Sequence changes in a nanobody designed against a plasmid stabilization protein

Target, a plasmid stabilization protein from unclassified Acidobacteriota: MTFRVELAKGAEADLEELYLWVVERAPRQGAAWFNGLEQAILSLDRHPERCPLAPESVDPERPVRVLHYGRARHVYRILFSIDNAEPVVYVLHVRRGAREALGSPTFRAGRSSET

Starting nanobody: EVQLVESGGGLVQPGGSLRLSCAASGFSISHYSMSWVRQAPGKGLEWIGRISSGGSTKYNPSLKSLVTISRDNSKNTLYLQMNSLRAEDTATYYCARAILGSDGSDDDGIKDLVYWGQGTTVTVSS

Folding the sequences together gives this model.
């Protein structure tokens, strides 16, 4: 089954800001890196359920999943939802992954009802 | 690697017609807004128009009667048809791809164009 991949306004804005930020720092390498991010987003057209539930997924009737892109300390989180009836994947946000900090209270051990 | 290669330029007489091609690789043109932009000698960039990922077209109002943008997704190729060419249409013609999600046609038409071809030169002269 192939899903349409659609970007919510928030995700569109996130991508534009991120693009400008990365190419300012490294025009060629940043553009190449950003194209990889775009391809990762487009890969959600197949088997989007492969991605785990995001910590932000607090309503079991409206699951939010996360796809990670990037490496090591520069990981971005692509937050999305799936509508199997359309079928469509709605990309909601693209956010930088939080740096791990000792004792940070910001991450909750929220989880889906399954493993 | 993303690449865009324009072709089909050359010398053409006033009143003539020309079709330019842009072969894309490293991505599917069906997912992006694709634009044509030109630059006349000694002038700035002039946005010609774009075809959106959904296939809709939008044109620079000053050029819309003279140009048609189309694509063939199976060949991953973008086209620009130009008719009734005049000396002022002499320019280097570029194809370009927007970032994902961009319409590629807001005021500037150009700032979200990330990848550009090397261009093909059209000379309109008798």
């Amino acid at each position: 089954m192939t899903f349409r991949v659609e970007l919510a306004k928030g995700a569109e804005a996130d991508l534009e800001e991120l693009y400008l930020w990365v190419v300012e720092r490294a025009p060629r390498q940043g553009a190449a890196w950003f194209n990889g991010l775009e391809q990762a987003i487009l890969s959600l057209d197949r088997h989007p359920e492969r991605c785990p539930l995001a910590p932000e997924s607090v309503d079991p009737e409206r699951p939010v999943r996360v796809l990670h892109y990037g490496r090591a300390r520069h990981v971005y989180r692509i937050l999305f939802s799936i509508d199997n009836a359309e079928p469509v994947v709605y990309v909601l946000h693209v956010r930088r992954g939080a740096r791990e900090a000792l004792g940070s209270p910001t991450f909750r051990a929220g989880r889906s009802s399954e493993t | 690697e993303v690449q865009l290669v324009e072709s089909g330029g050359g010398l053409v007489q006033p009143g003539g017609s020309l079709r330019l091609s842009c072969a894309a690789s490293g991505f599917s043109i069906s997912h992006y807004s694709m634009s044509w932009v030109r630059q006349a000698p000694g002038k700035g960039l002039e946005w010609i128009g774009r075809i959106s990922s959904g296939g809709s077209t939008k044109y620079n109002p000053s050029l819309k009667s003279l140009v048609t943008i189309s694509r063939d997704n199976s060949k991953n190729t973008l086209y620009l048809q130009m008719n009734s060419l005049r000396a002022e249409d002499t320019a280097t013609y570029y194809c370009a791809r927007a970032i994902l999600g961009s319409d590629g046609s807001d005021d500037d038409g150009i700032k979200d164009l990330v990848y550009w071809g090397q261009g093909t030169t059209v000379t309109v002269s008798s």

The site was largely helical, mixing hydrophobic target residues (L15, Y19, F34, I41, L42) with polar ones (E16, N35, E38, Q39). With each chain numbered sequentially, the binder's CDR1 set H31 and Y32 against target L42, while its CDR3 placed R97, I99, L100, V114 and Y115 across the site. All structures and binding effects were model predictions, and experiments might show otherwise.

1. K111F reduced predicted binding relative to the start, which remained the running best. Binder K111, in CDR3, had only grazed target E16, and the mutant could not be placed reliably. Losing a positive charge near that glutamate may have mattered, although so light a contact explained little.

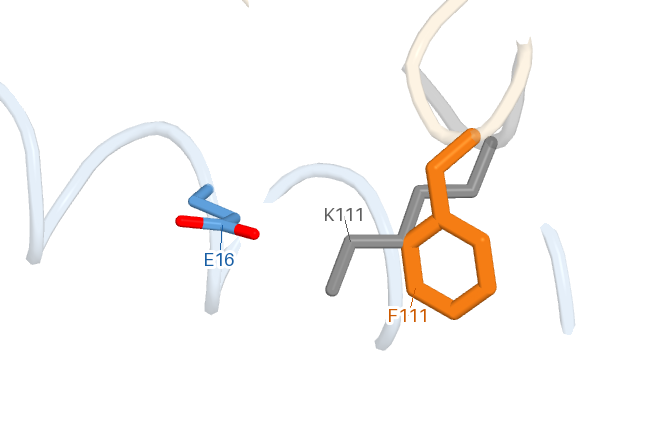
K111F laid onto the earlier pose near target E16, with the old side chain gray, the new one orange and target residues blue. In every panel, a dashed line is a polar contact in that particular model; the text counts only contacts that most of the models share.

2. A98P improved predicted binding and became the running best. Neither alanine nor proline at this CDR3 position touched the target consistently, but binder V2 gained contact with target N35, and binder Y32 a hydrogen bond to target E38. Proline restricts the backbone and may have settled the loop in a favorable shape.

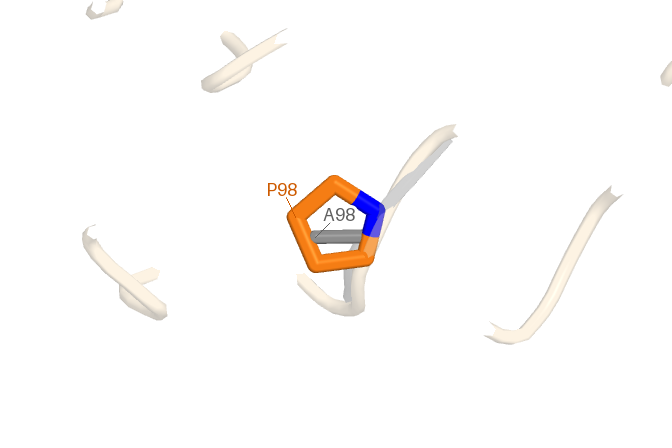
A98P, with no target residue close enough to draw.

3. L100H/G101A was far inferior to the running best by the score. In CDR3, L100 had rested against target L7, E38, I41 and L42, with a backbone hydrogen bond to E38, while G101 had brushed target L7 and E12. No dependable pose emerged. Polar histidine probably suited this mostly hydrophobic patch poorly, though the alanine could also have contributed.

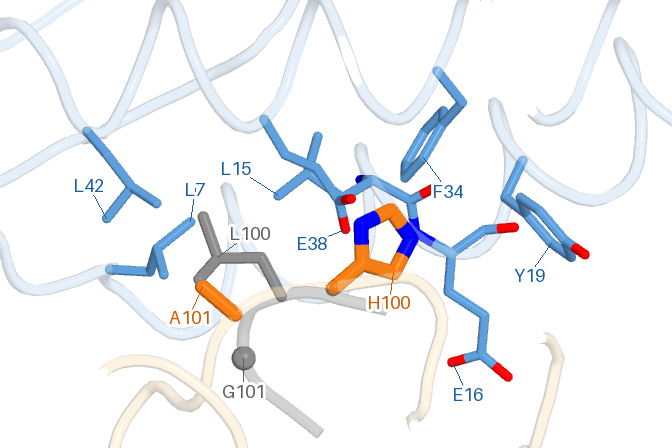
L100H/G101A laid onto the earlier pose, with target residues including L7, E38 and L42.

4. With I99Y/G101L, predicted binding was greatly reduced. Binder I99, in CDR3, had nestled among target E16, Y19 and F34, whereas the mutant's placement was uncertain. Both changes added bulk, so crowding at either position was plausible.

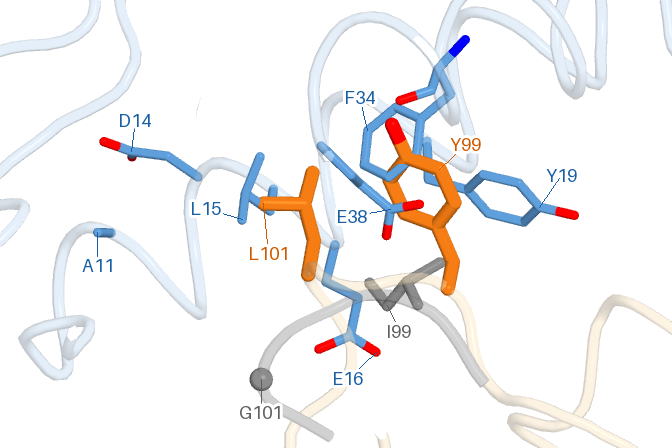
I99Y/G101L laid onto the earlier pose, with target residues including E16, Y19 and F34.

5. R97H/I99W was also far inferior by the score. Binder R97 had formed a hydrogen bond to target N35 and a salt bridge with E38, and the mutant had no convincing pose. Histidine lacks arginine's reach and dependable charge, and tryptophan may have been too large for the space beside target Y19 and F34; their effects could not be separated.

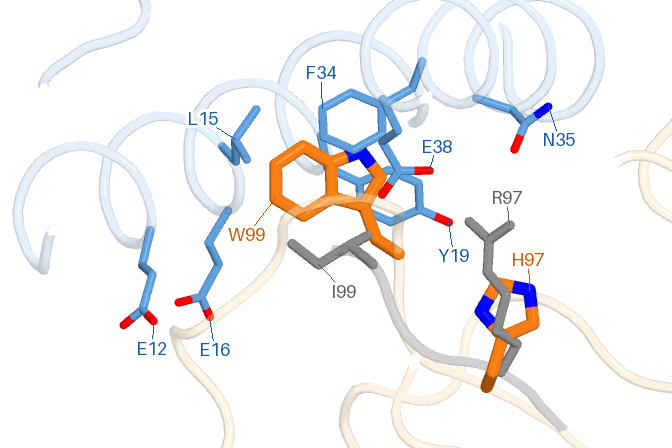
R97H/I99W laid onto the earlier pose, with target residues including Y19, F34, N35 and E38.

6. Y32F/S105D was superior by the score, and both changes were carried forward. Binder F32 kept the tyrosine's contacts with target E38 and L42 but gave up its hydrogen bonds to E38 and Q39, suggesting that the ring mattered more than the hydroxyl. CDR3 position 105 had no lasting target contact before or after. Neither change could be credited alone.

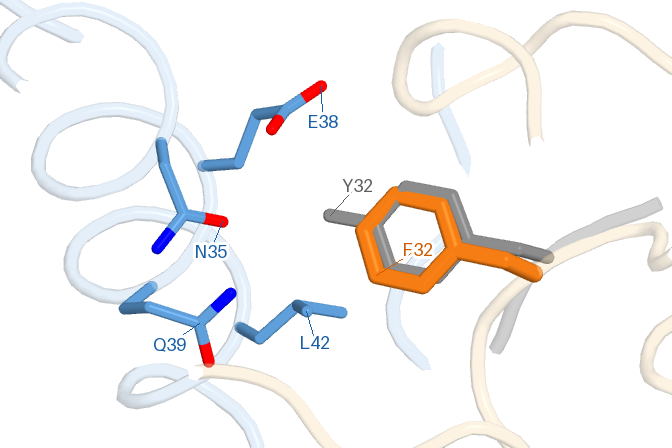
Y32F beside target N35, E38, Q39 and L42.

7. L100R sharply reduced predicted binding. The leucine's fit against target L7, I41 and L42 gave way to an unresolved pose. Although target E38 offered an opposite charge nearby, this patch appeared to prefer a nonpolar side chain, in keeping with mutant 3.

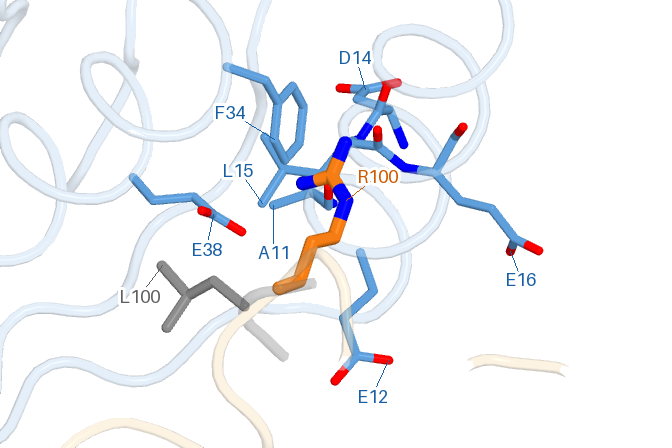
L100R laid onto the earlier pose, with target residues including L15, F34 and E38.

8. R97T was far inferior to the running best by the score. The mutant could not be positioned with confidence. Short, neutral threonine could not reproduce the salt bridge to target E38 and was unlikely to reach N35, which suggested that the arginine anchored the binder.

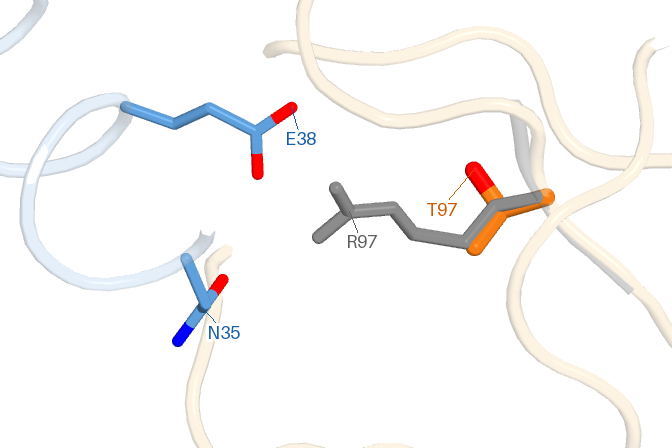
R97T laid onto the earlier pose, beside target N35 and E38.

9. I99L greatly reduced predicted binding. Binder I99 had lain against target L15, E16, Y19 and F34, but the pose shifted, leaving L99 only skimming target G36 and Y69. Binder Y115 also lost its packing against target A31. Leucine differs from isoleucine only in branching, so the loss seemed to reflect the displaced pose more than side-chain chemistry.

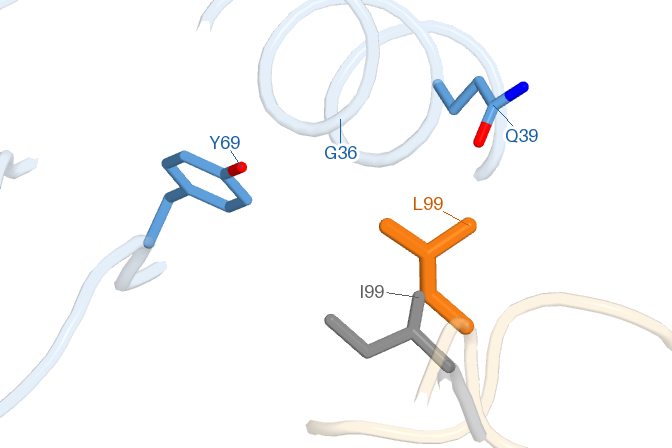
I99L with the old binder laid onto the new pose, near target G36, Q39 and Y69.

10. D112G improved predicted binding and joined the running best. Neither residue at this CDR3 position held a steady target contact, so contacts did not explain the gain. In the starting design, however, D112 had lain near target E16, and glycine may have eased charge repulsion or freed the loop.

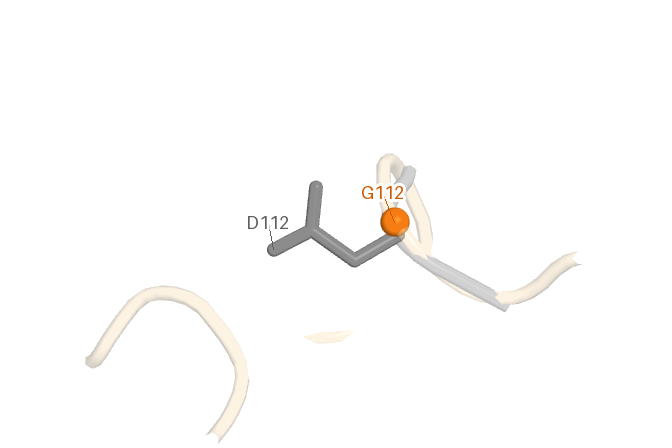
D112G, with no target residue within drawing distance.

11. I99W/L100I was far inferior by the score. The original pair had covered the site's hydrophobic stretch, from target L15 and Y19 to I41 and L42, and the mutant found no reliable pose. Tryptophan's bulk was again a possible cause, as was the altered branching at binder position 100.

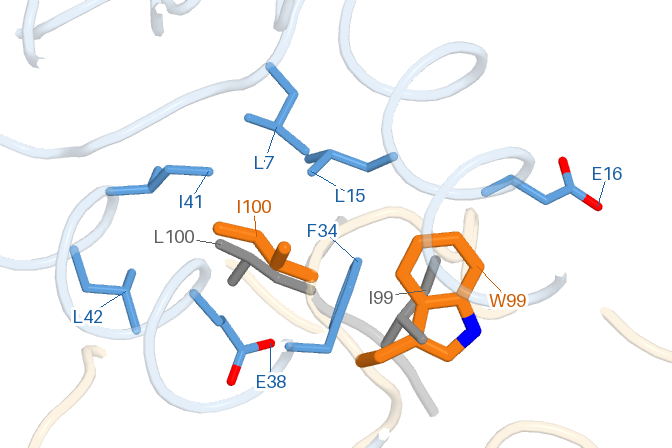
I99W/L100I among target residues including L15, F34, I41 and L42.

12. With F32V, predicted binding was much reduced. The binder's ring had leaned on target E38 and L42, and without it the pose was uncertain. Valine is hydrophobic but was probably too short to cover the surface that tyrosine and phenylalanine had both reached.

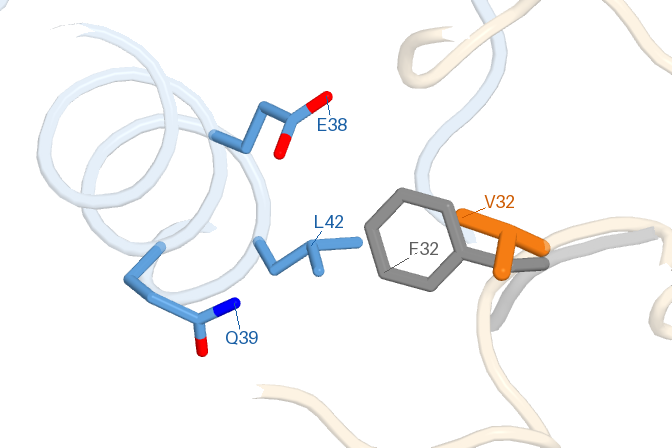
F32V beside target E38, Q39 and L42.

13. G26E/R97N was far inferior by the score. Binder G26, in CDR1, had made a backbone hydrogen bond to target N35, which R97 also engaged, and the mutant could not be placed securely. Losing the salt bridge to target E38 may have sufficed, as in mutant 8, so the effect of G26E remained unknown.

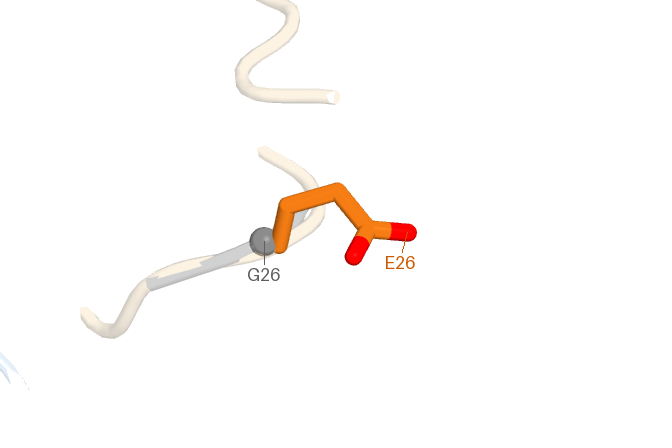
G26E, with no target residue near enough to show.

14. I99L, now made alongside G112, improved predicted binding and was carried forward. Binder L99 stayed against target E16, Y19 and F34, though it lacked isoleucine's contact with L15, and these contacts did not account for the gain. Only D112G distinguished this mutant from mutant 9, so the glycine may have let the loop accommodate leucine.

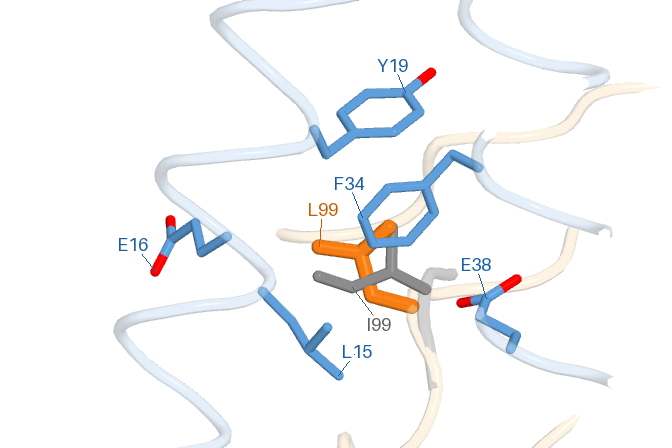
I99L among target L15, E16, Y19, F34 and E38.

15. D107P/D108S left predicted binding essentially unchanged and was not kept. Neither CDR3 position engaged the target consistently before or after, which probably explained why removing both charges mattered so little.

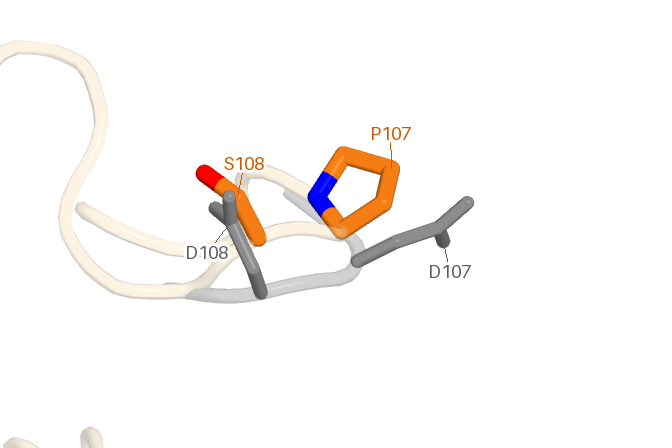
D107P/D108S, with no target residue close enough to draw.

16. G26A/F32D greatly reduced predicted binding. Binder G26 had bonded to target N35 and F32 had covered target E38 and L42, but the mutant had no trustworthy pose. Aspartate removed the ring and may have repelled E38, while alanine may have constrained the CDR1 backbone.

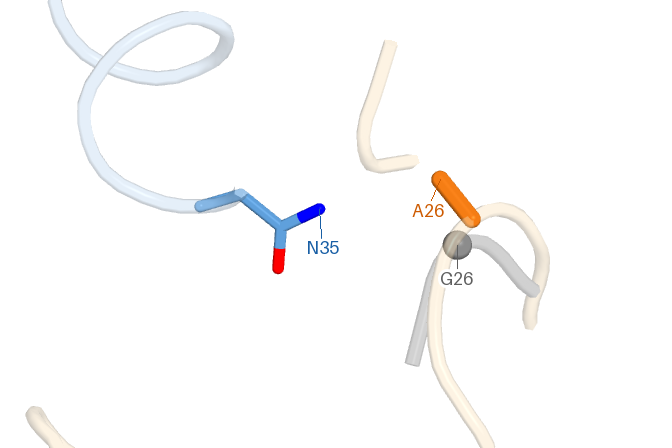
G26A beside target N35.

17. L99N was far inferior to the running best by the score. Leucine had sat against target E16, Y19 and F34, whereas asparagine left the binder's placement unclear. Because the side chains are similar in shape, polarity beside the target's aromatic rings was the likely fault.

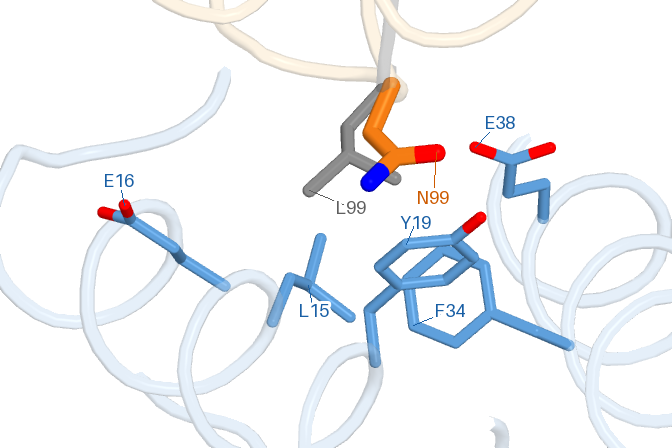
L99N among target L15, E16, Y19, F34 and E38.

The best design overall was mutant 14, carrying Y32F/A98P/I99L/S105D/D112G. It was far superior to the start by the score, and its interface was predicted with confidence.

Final nanobody: EVQLVESGGGLVQPGGSLRLSCAASGFSISHFSMSWVRQAPGKGLEWIGRISSGGSTKYNPSLKSLVTISRDNSKNTLYLQMNSLRAEDTATYYCARPLLGSDGDDDDGIKGLVYWGQGTTVTVSS

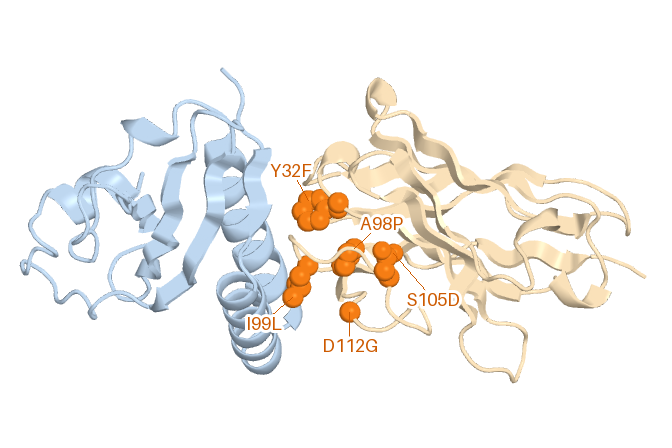
The whole final complex, with the target pale blue, the binder pale orange and side chains that differ from the start as orange spheres.

The predictions favored a binder that combined a charged anchor with closely fitted hydrophobic side chains. The anchor was R97, paired with target N35 and E38. Binder position 100 favored leucine against target L7, I41 and L42, and position 32 an aromatic ring over target E38 and L42. Position 99 favored a medium aliphatic residue beside target Y19 and F34: isoleucine when the binder had D112, leucine when it had G112. Binder V2, G26, H31, V114 and Y115 completed the interface, while P98 and G112 helped without steady contacts of their own. The changes to avoid were replacing R97, removing the ring at 32, and putting polar or charged residues at 99 or 100. Large aromatics at 99 and replacements of G26 or G101 also looked unfavorable, although these were tried only alongside other changes.